# Remodelling a minibinder against LAMTOR3

A tyrosine, with its aromatic ring and polar tip, sits on a strand of our target, Ragulator complex protein LAMTOR3 isoform X1 from Gamasina. We followed a 94-residue minibinder through rounds of replacements, each made on the best design so far. Nothing here was measured: every structure and every effect on binding is a prediction.

Target sequence: MIALAEFEHVILQDVREQLQRMIKRVDGLNSIVFTDRDGVPVVKVSRNSQDQGFGFAKAEQMACSIASLTQAGRLQMGRPKYVISCKDSSQLICFNENQVFVHLFASSAATTGMLLCLEKELTALASDLSRVIDNS

Starting binder: SSYIIRIIAFENGNNYIYVFLMIDDDDDEDFRLRLVLYVKFEIDDDGEVVVKDVKLDENDDEVREFIFDKLKGILDEDIAEKVVDKVYDYLKKN

Folding the sequences together gives this model.
Amino acid sequence: MIALAEFEHVILQDVREQLQRMIKRVDGLNSIVFTDRDGVPVVKVSRNSQDQGFGFAKAEQMACSIASLTQAGRLQMGRPKYVISCKDSSQLICFNENQVFVHLFASSAATTGMLLCLEKELTALASDLSRVIDNS
Amino acid sequence: SSYIIRIIAFENGNNYIYVFLMIDDDDDEDFRLRLVLYVKFEIDDDGEVVVKDVKLDENDDEVREFIFDKLKGILDEDIAEKVVDKVYDYLKKN
Repeated sequence: MIALAEFEHVILQDVREQLQRMIKRVDGLNSIVFTDRDGVPVVKVSRNSQDQGFGFAKAEQMACSIASLTQAGRLQMGRPKYVISCKDSSQLICFNENQVFVHLFASSAATTGMLLCLEKELTALASDLSRVIDNS
Repeated sequence: SSYIIRIIAFENGNNYIYVFLMIDDDDDEDFRLRLVLYVKFEIDDDGEVVVKDVKLDENDDEVREFIFDKLKGILDEDIAEKVVDKVYDYLKKN
């Protein structure tokens, strides 16, 4: 029990470190959040360590992204892959991998294609995280 | 007034990614435009998304090009009405 909890902590810290490196690679990428299907954060990493959490607006944006992907499944056009939401000077990209949703919070200055190039790495991390959480 | 633009990409076995485009106007809560688009795109050397082809789910290239040209700017009222009607009819079936 204690050893398993320590193992999960090490895995979560490794995921956080990889996410922090991704943030540093892409100018304008400000935050990466992994949530469940209800929008409850599992892992959060931000470029600005003084960013103390999500205000109501960010939580609502994540919920809307999840809802958009879920409703898109009703269109019978195959599996929804991601949603890009653009407003004012910001971009929010949401990917889905199994039970995990990955949210990229970026400025409009961030190159959208560079953000989308993170999908493969992000979905691999989300899949790894899902297996760790499921084994607990 | 401002707009929220959402682009949804789908997996497929071919060279197209399907896009469900939703456009809302924050200043007019009654305005809502939803389109189902087939979009082929590339990521260029600078990391920008470049749209290469757009089709509506109706598989009509003339309609696709007409809608795409209008969506790149401010929608004409006549075109917006036709687009909304077509999308609305599609959603009622599903």

## Round 1: Ile8Leu, Phe10His, Phe20Leu, Glu48Gln

The starting binder had no reliable placement on the target, so these four strand residues had no assignable partners. Together, the replacements seemed to diminish predicted affinity. The variant also lacked a dependable pose, leaving the decline unexplained, and was dropped.

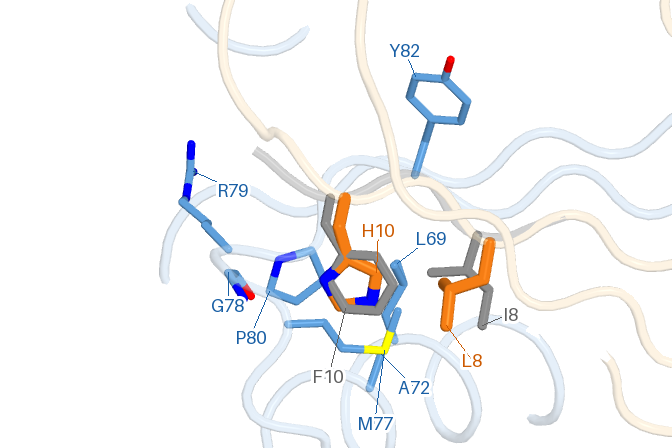
Phe10His and Ile8Leu near target Ala72, Met77 and Tyr82, with old side chains gray, new ones orange and target residues blue. Each close-up shows one of several predicted models, with close polar atoms joined by dashes; some don't hold up in repeat predictions, and the text doesn't count them.

## Round 2: Phe20Thr, Phe41Trp, Ile43Ser

Two hydrophobic strand residues became small and polar, while a third grew; none had known contacts. With these introduced, predicted affinity held steady. Docking remained uncertain, and the starting design stayed.

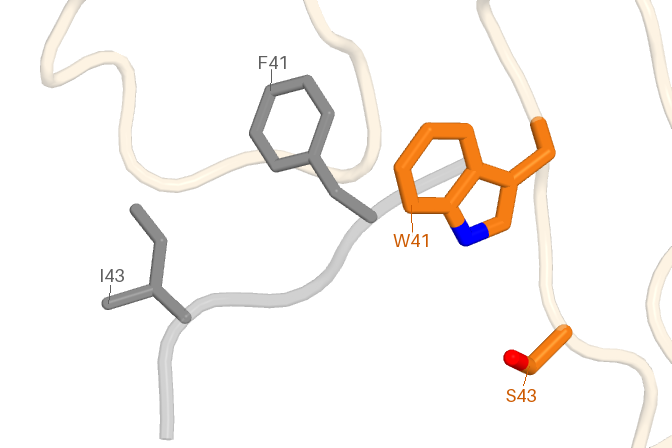
Ile43Ser and Phe41Trp, with the old binder laid onto the new pose and no target residue close enough to draw.

## Round 3: Phe10Met, Phe20Trp, Asp46Trp

This round altered two strand phenylalanines and a loop aspartate, all without established partners. The set is worth a look because, despite adding two large rings, it barely moved predicted binding. No credible pose emerged, and it was set aside.

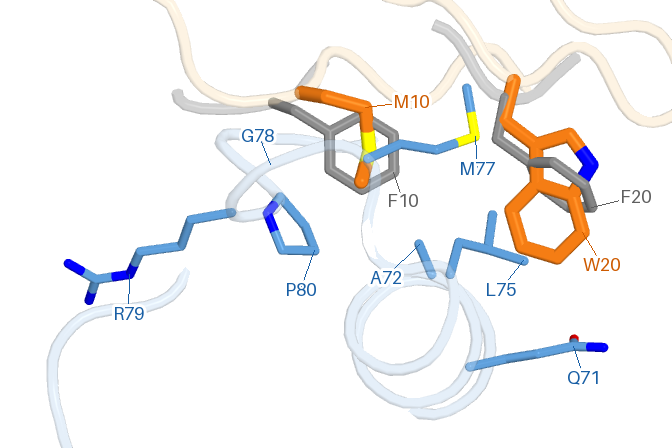
Phe10Met and Phe20Trp near target Ala72, Leu75 and Met77.

## Round 4: Ile8Leu, Ile43Gln, Gly47His

These strand positions likewise had no defined contacts. The replacements appeared to leave computed affinity unchanged. The binder's placement was still unresolved, so the starting design remained.

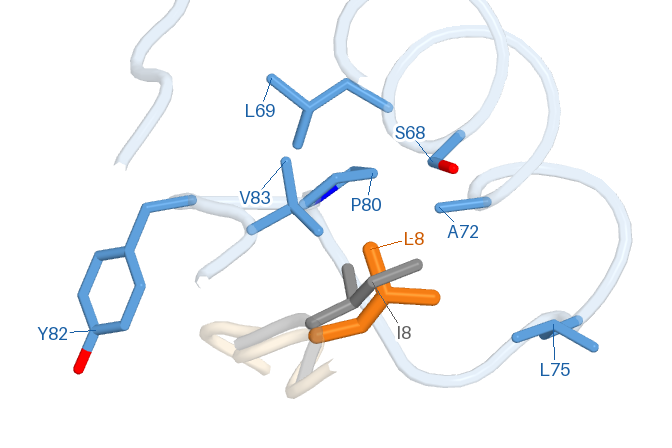
Ile8Leu near target Ser68, Ala72 and Val83.

## Round 5: Ile5Leu, Ala9Leu, Tyr38Phe

Two first-strand residues became leucine, and a third-strand tyrosine lost its hydroxyl; none had assignable partners. With these introduced, predicted affinity rose sharply, and this became the best design so far.

A well-defined pose appeared. Leu5 formed backbone hydrogen bonds with target Cys86, and Leu9 with target Lys81 and Tyr82, also resting against that tyrosine. Phe38 grazed target Met77. The binder's first strand thus paired with a target strand. The replacements may have favored this arrangement, but none could be credited alone.

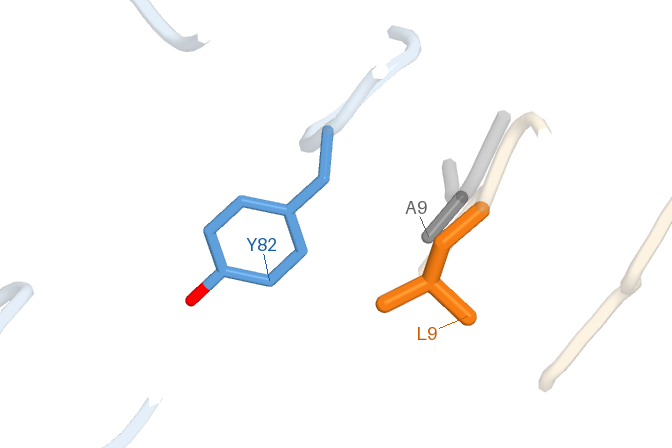
Ala9Leu beside target Tyr82.

## Round 6: Leu5Tyr, Arg6Met, Ile7Leu, Leu9Phe

Leu5, Ile7 and Leu9 paired with the target backbone at Cys86, Ile84 and Lys81/Tyr82, respectively. Arg6 hydrogen-bonded to target Ser68 and Ser85 and lay against Val83.

This set merits attention because it severely impaired predicted binding, and it was rejected. The pose became unreliable. Methionine cannot reproduce arginine's hydrogen bonds, one plausible cause among four changes.

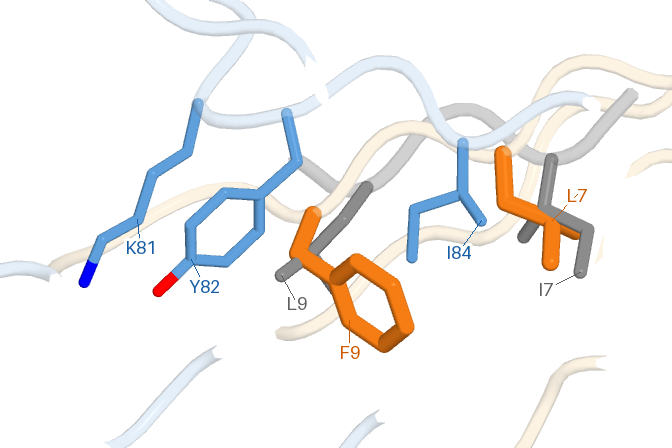
Leu9Phe and Ile7Leu beside target Lys81, Tyr82 and Ile84.

## Round 7: Ile7Val, Met22Glu, Gly73Asn

Ile7 paired with target Ile84, Met22 had no persistent target contact, and Gly73, in the binder's helix, made a backbone hydrogen bond with target Gly113. The replacements seemed to diminish predicted affinity greatly and were discarded.

Val7 kept the pairing and Glu22 still had no partner, but Asn73 lost the Gly113 bond and only brushed target Thr112. The pose shifted, breaking salt bridges to target Lys81 and Lys87 and a contact with Met77. Perhaps the close backbone approach at position 73 left little room for a side chain.

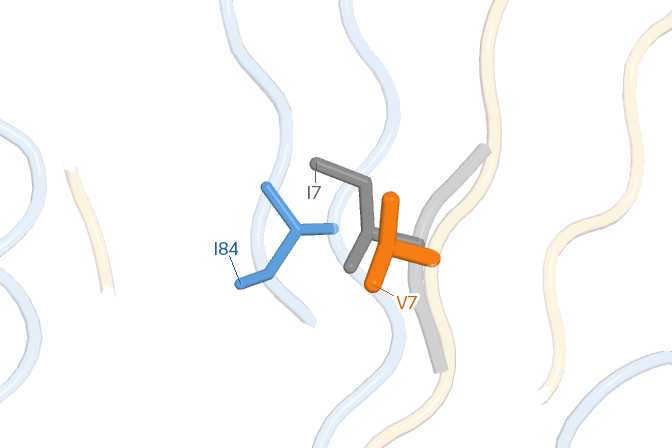
Ile7Val beside target Ile84.

## Round 8: Ile4Val, Leu9Phe, Glu11Arg

Ile4 rested on target Lys87, Leu9 on Tyr82, and Glu11 formed a salt bridge with Lys81. With the replacements introduced, modelled affinity held steady, so the round 5 design stayed.

Val4 retained its contact. Arg11 still touched target Lys81 but lost the salt bridge. Phe9 kept the backbone bonds and lay against both Lys81 and Tyr82, while binder Asn12 reached target Met77. Extra packing may have offset the lost charge pair.

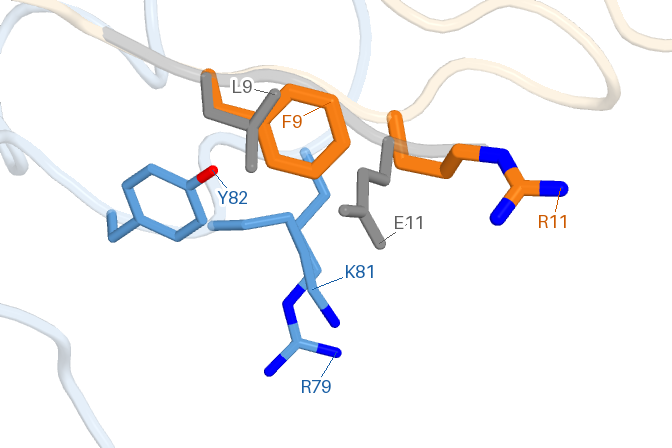
Leu9Phe and Glu11Arg near target Arg79, Lys81 and Tyr82.

## Round 9: Tyr3Trp, Leu5Phe, Ile7Gln, Phe38Tyr

Tyr3 skimmed target Cys86 and Lys87, Leu5 and Ile7 supplied strand pairing, and Phe38 grazed target Met77. The combination is instructive because it greatly weakened predicted binding, and it was dropped.

Pairing survived, Trp3 remained peripheral, and Phe5 and Tyr38 packed against target Cys86 and Met77, respectively. Despite further gains elsewhere, binder Lys70 lost target Cys86 and Thr112, and binder Ile74 exchanged Thr112 for Tyr82. The altered strand may have displaced the helix.

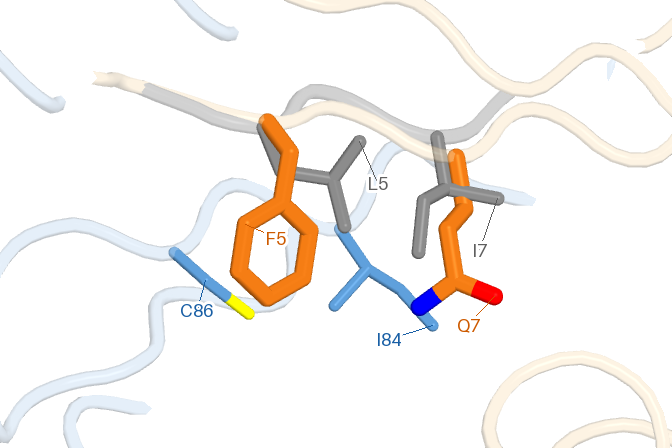
Leu5Phe and Ile7Gln beside target Cys86 and Ile84.

## Round 10: Ser2Asp, Ile7Lys, Phe10Lys, Ile74Gln

Loop residue Ser2 brushed target Lys87, and Ile7 paired with Ile84. Phe10 nestled against target Ala72, Met77 and Pro80, and helical Ile74 against Ile84 and Thr112.

The replacements appeared to cut predicted affinity drastically and were rejected. No trustworthy pose remained, probably because charged or polar groups suited these largely hydrophobic surfaces poorly.

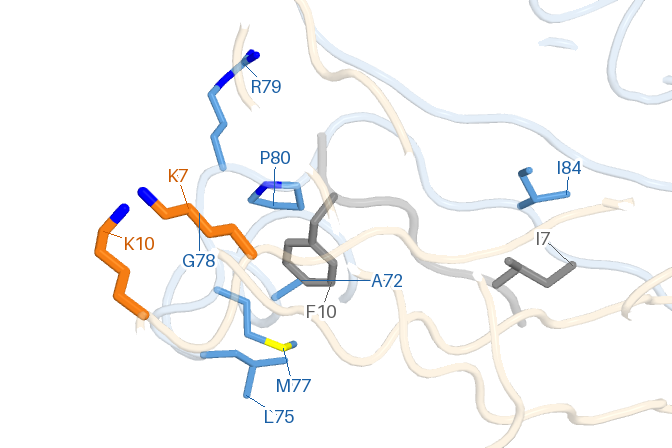
Phe10Lys and Ile7Lys, laid onto the earlier design's pose, near target Ala72, Met77, Pro80 and Ile84.

## Round 11: Arg6Tyr, Glu11Met, Lys70Leu

Arg6 bonded to target Ser68 and Ser85, and Glu11 to Lys81. Helical Lys70 lay along target Cys86 and hydrogen-bonded to Gln91 and Thr112.

With these replaced, predicted affinity fell steeply, and the variant was dropped. Its placement was uncertain, plausibly because several polar links were removed at once.

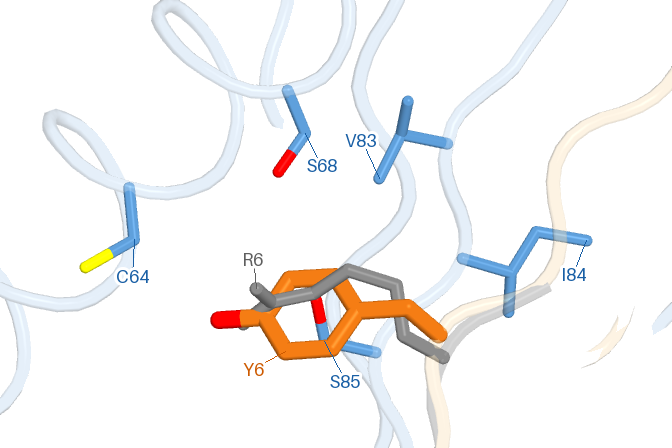
Arg6Tyr near target Ser68, Val83 and Ser85.

## Round 12: Ile4Ser, Arg6Pro, Asp25Glu

Ile4 touched target Lys87, loop residue Asp25 formed a salt bridge with it, and Arg6 reached the target's Ser68 and Ser85. This trio deserves a look because it badly impaired computed binding, and it was discarded.

The pose was no longer dependable. Proline lacks a backbone amide hydrogen and may have distorted the pairing strand.

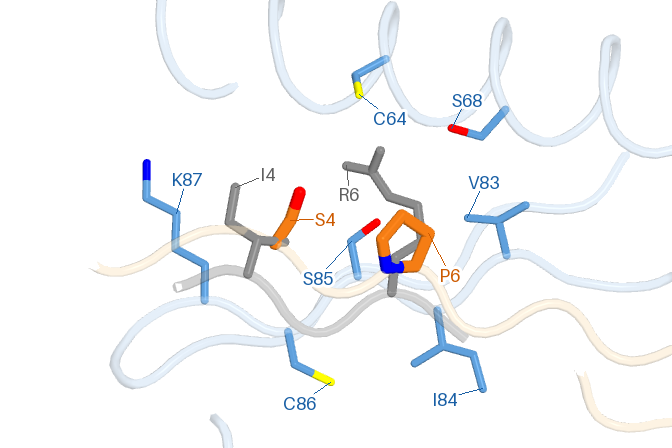
Arg6Pro and Ile4Ser near target Ser68, Ser85 and Lys87.

## Round 13: Glu11Ser, Val19Pro, Gly73Tyr, Ile74Val

Glu11 engaged target Lys81, second-strand Val19 grazed Met77, Gly73 bonded to Gly113, and Ile74 touched Ile84 and Thr112. The replacements seemed to reduce predicted affinity markedly and were not kept.

No convincing pose survived. A strand proline could have disturbed the fold, and tyrosine could have crowded position 73.

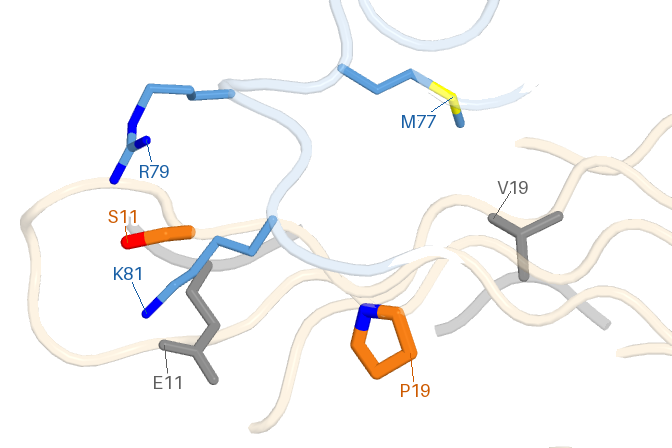
Glu11Ser and Val19Pro near target Met77, Arg79 and Lys81.

## Round 14: Leu5Ile, Ile8Thr, Lys70Pro

Leu5 paired with target Cys86, Ile8 packed against Ala72 and Val83, and Lys70 bonded to Gln91 and Thr112. With the replacements introduced, predicted affinity plunged, and the round 5 design stood.

Docking became uncertain. Proline removed lysine's hydrogen-bonding group and may have bent the helix, though the strand changes could also have mattered.

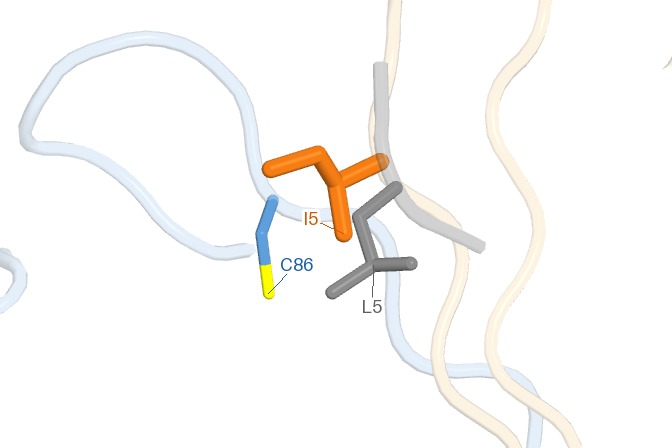
Leu5Ile, laid onto the earlier design's pose, beside target Cys86.

## Round 15: Leu5Thr, Arg6Val, Ile17Trp, Ile74Tyr

Leu5 and Arg6 lined the target strand, second-strand Ile17 touched target Met77, and Ile74 met Ile84 and Thr112. The set is worth examining because it strongly impaired predicted binding, and it was rejected.

The pose was again unreliable. Lost arginine hydrogen bonds or crowding by the new rings might explain this.

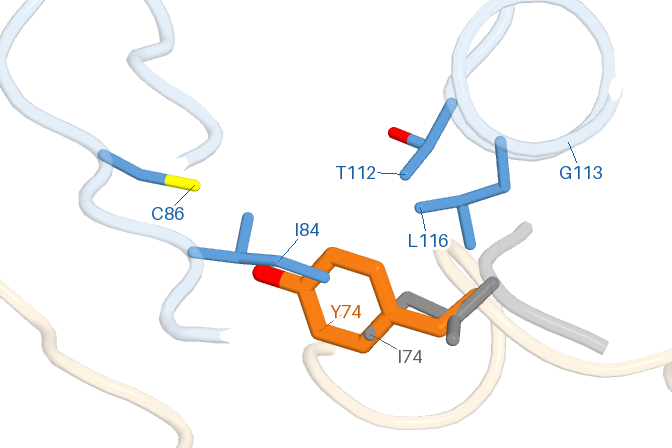
Ile74Tyr near target Ile84, Thr112 and Leu116.

## Round 16: Ile4Val, Ile7Val, Leu9Ala, Arg32Lys

Ile4 touched target Lys87, Ile7 paired with Ile84, and Leu9 with Lys81 and Tyr82. Third-strand Arg32 had no lasting target contact. The replacements seemed to enhance predicted affinity, giving a new best design so far.

Val4 additionally reached target Ser85, Val7 and Ala9 preserved the pairing, and Lys32 still had no partner. Binder Phe10 gained target Gly78 and Arg79, and Glu11 gained a hydrogen bond to Tyr82, while Ile8 lost Val83 and Ile74 lost Thr112. Smaller side chains may have let the strand settle better. Val7's presence here suggests that round 7 suffered from its other replacements.

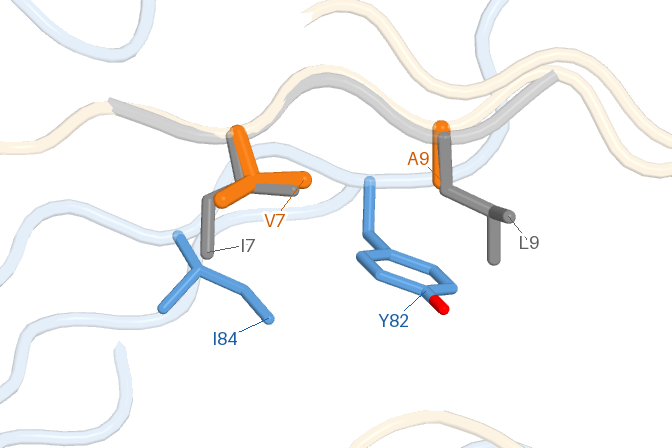
Leu9Ala and Ile7Val beside target Tyr82 and Ile84.

## What this target wants

The round 16 design was best overall, with far stronger predicted binding than the start. It carried Ile4Val, Ile5Leu, Ile7Val, Arg32Lys and Tyr38Phe, with position 9 back to alanine.

Final binder: SSYVLRVIAFENGNNYIYVFLMIDDDDDEDFKLRLVLFVKFEIDDDGEVVVKDVKLDENDDEVREFIFDKLKGILDEDIAEKVVDKVYDYLKKN

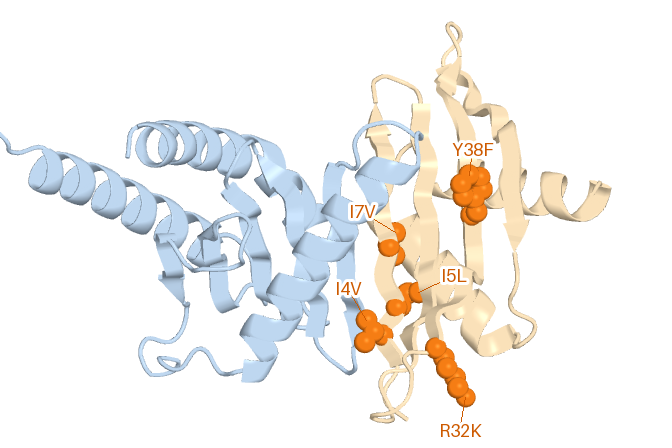
The final complex, target pale blue and binder pale orange, with side chains that differ from the start as orange spheres.

The predictions favor a binder strand whose positions 5, 7 and 9 pair with the target backbone between Lys81 and Cys86. Leucine at 5 and valine at 7 suited this arrangement, while 9 accepted alanine, leucine or phenylalanine. They also favor Arg6 reaching target Ser68 and Ser85, and hydrophobic residues at 8, 10, 17 and 38 covering the target's Ala72 and Met77 patch. Glu11 complements target Lys81, although that salt bridge appeared dispensable.

On the binder's helix, the predictions favor Lys70 for target Gln91 and Thr112, glycine at 73 against Gly113, and isoleucine at 74 against Ile84 and Leu116. They argue against prolines in strands or the helix, polar groups on the hydrophobic patches, added bulk at 73 and loss of Arg6. Since replacements always came in groups, each preference remains an inference.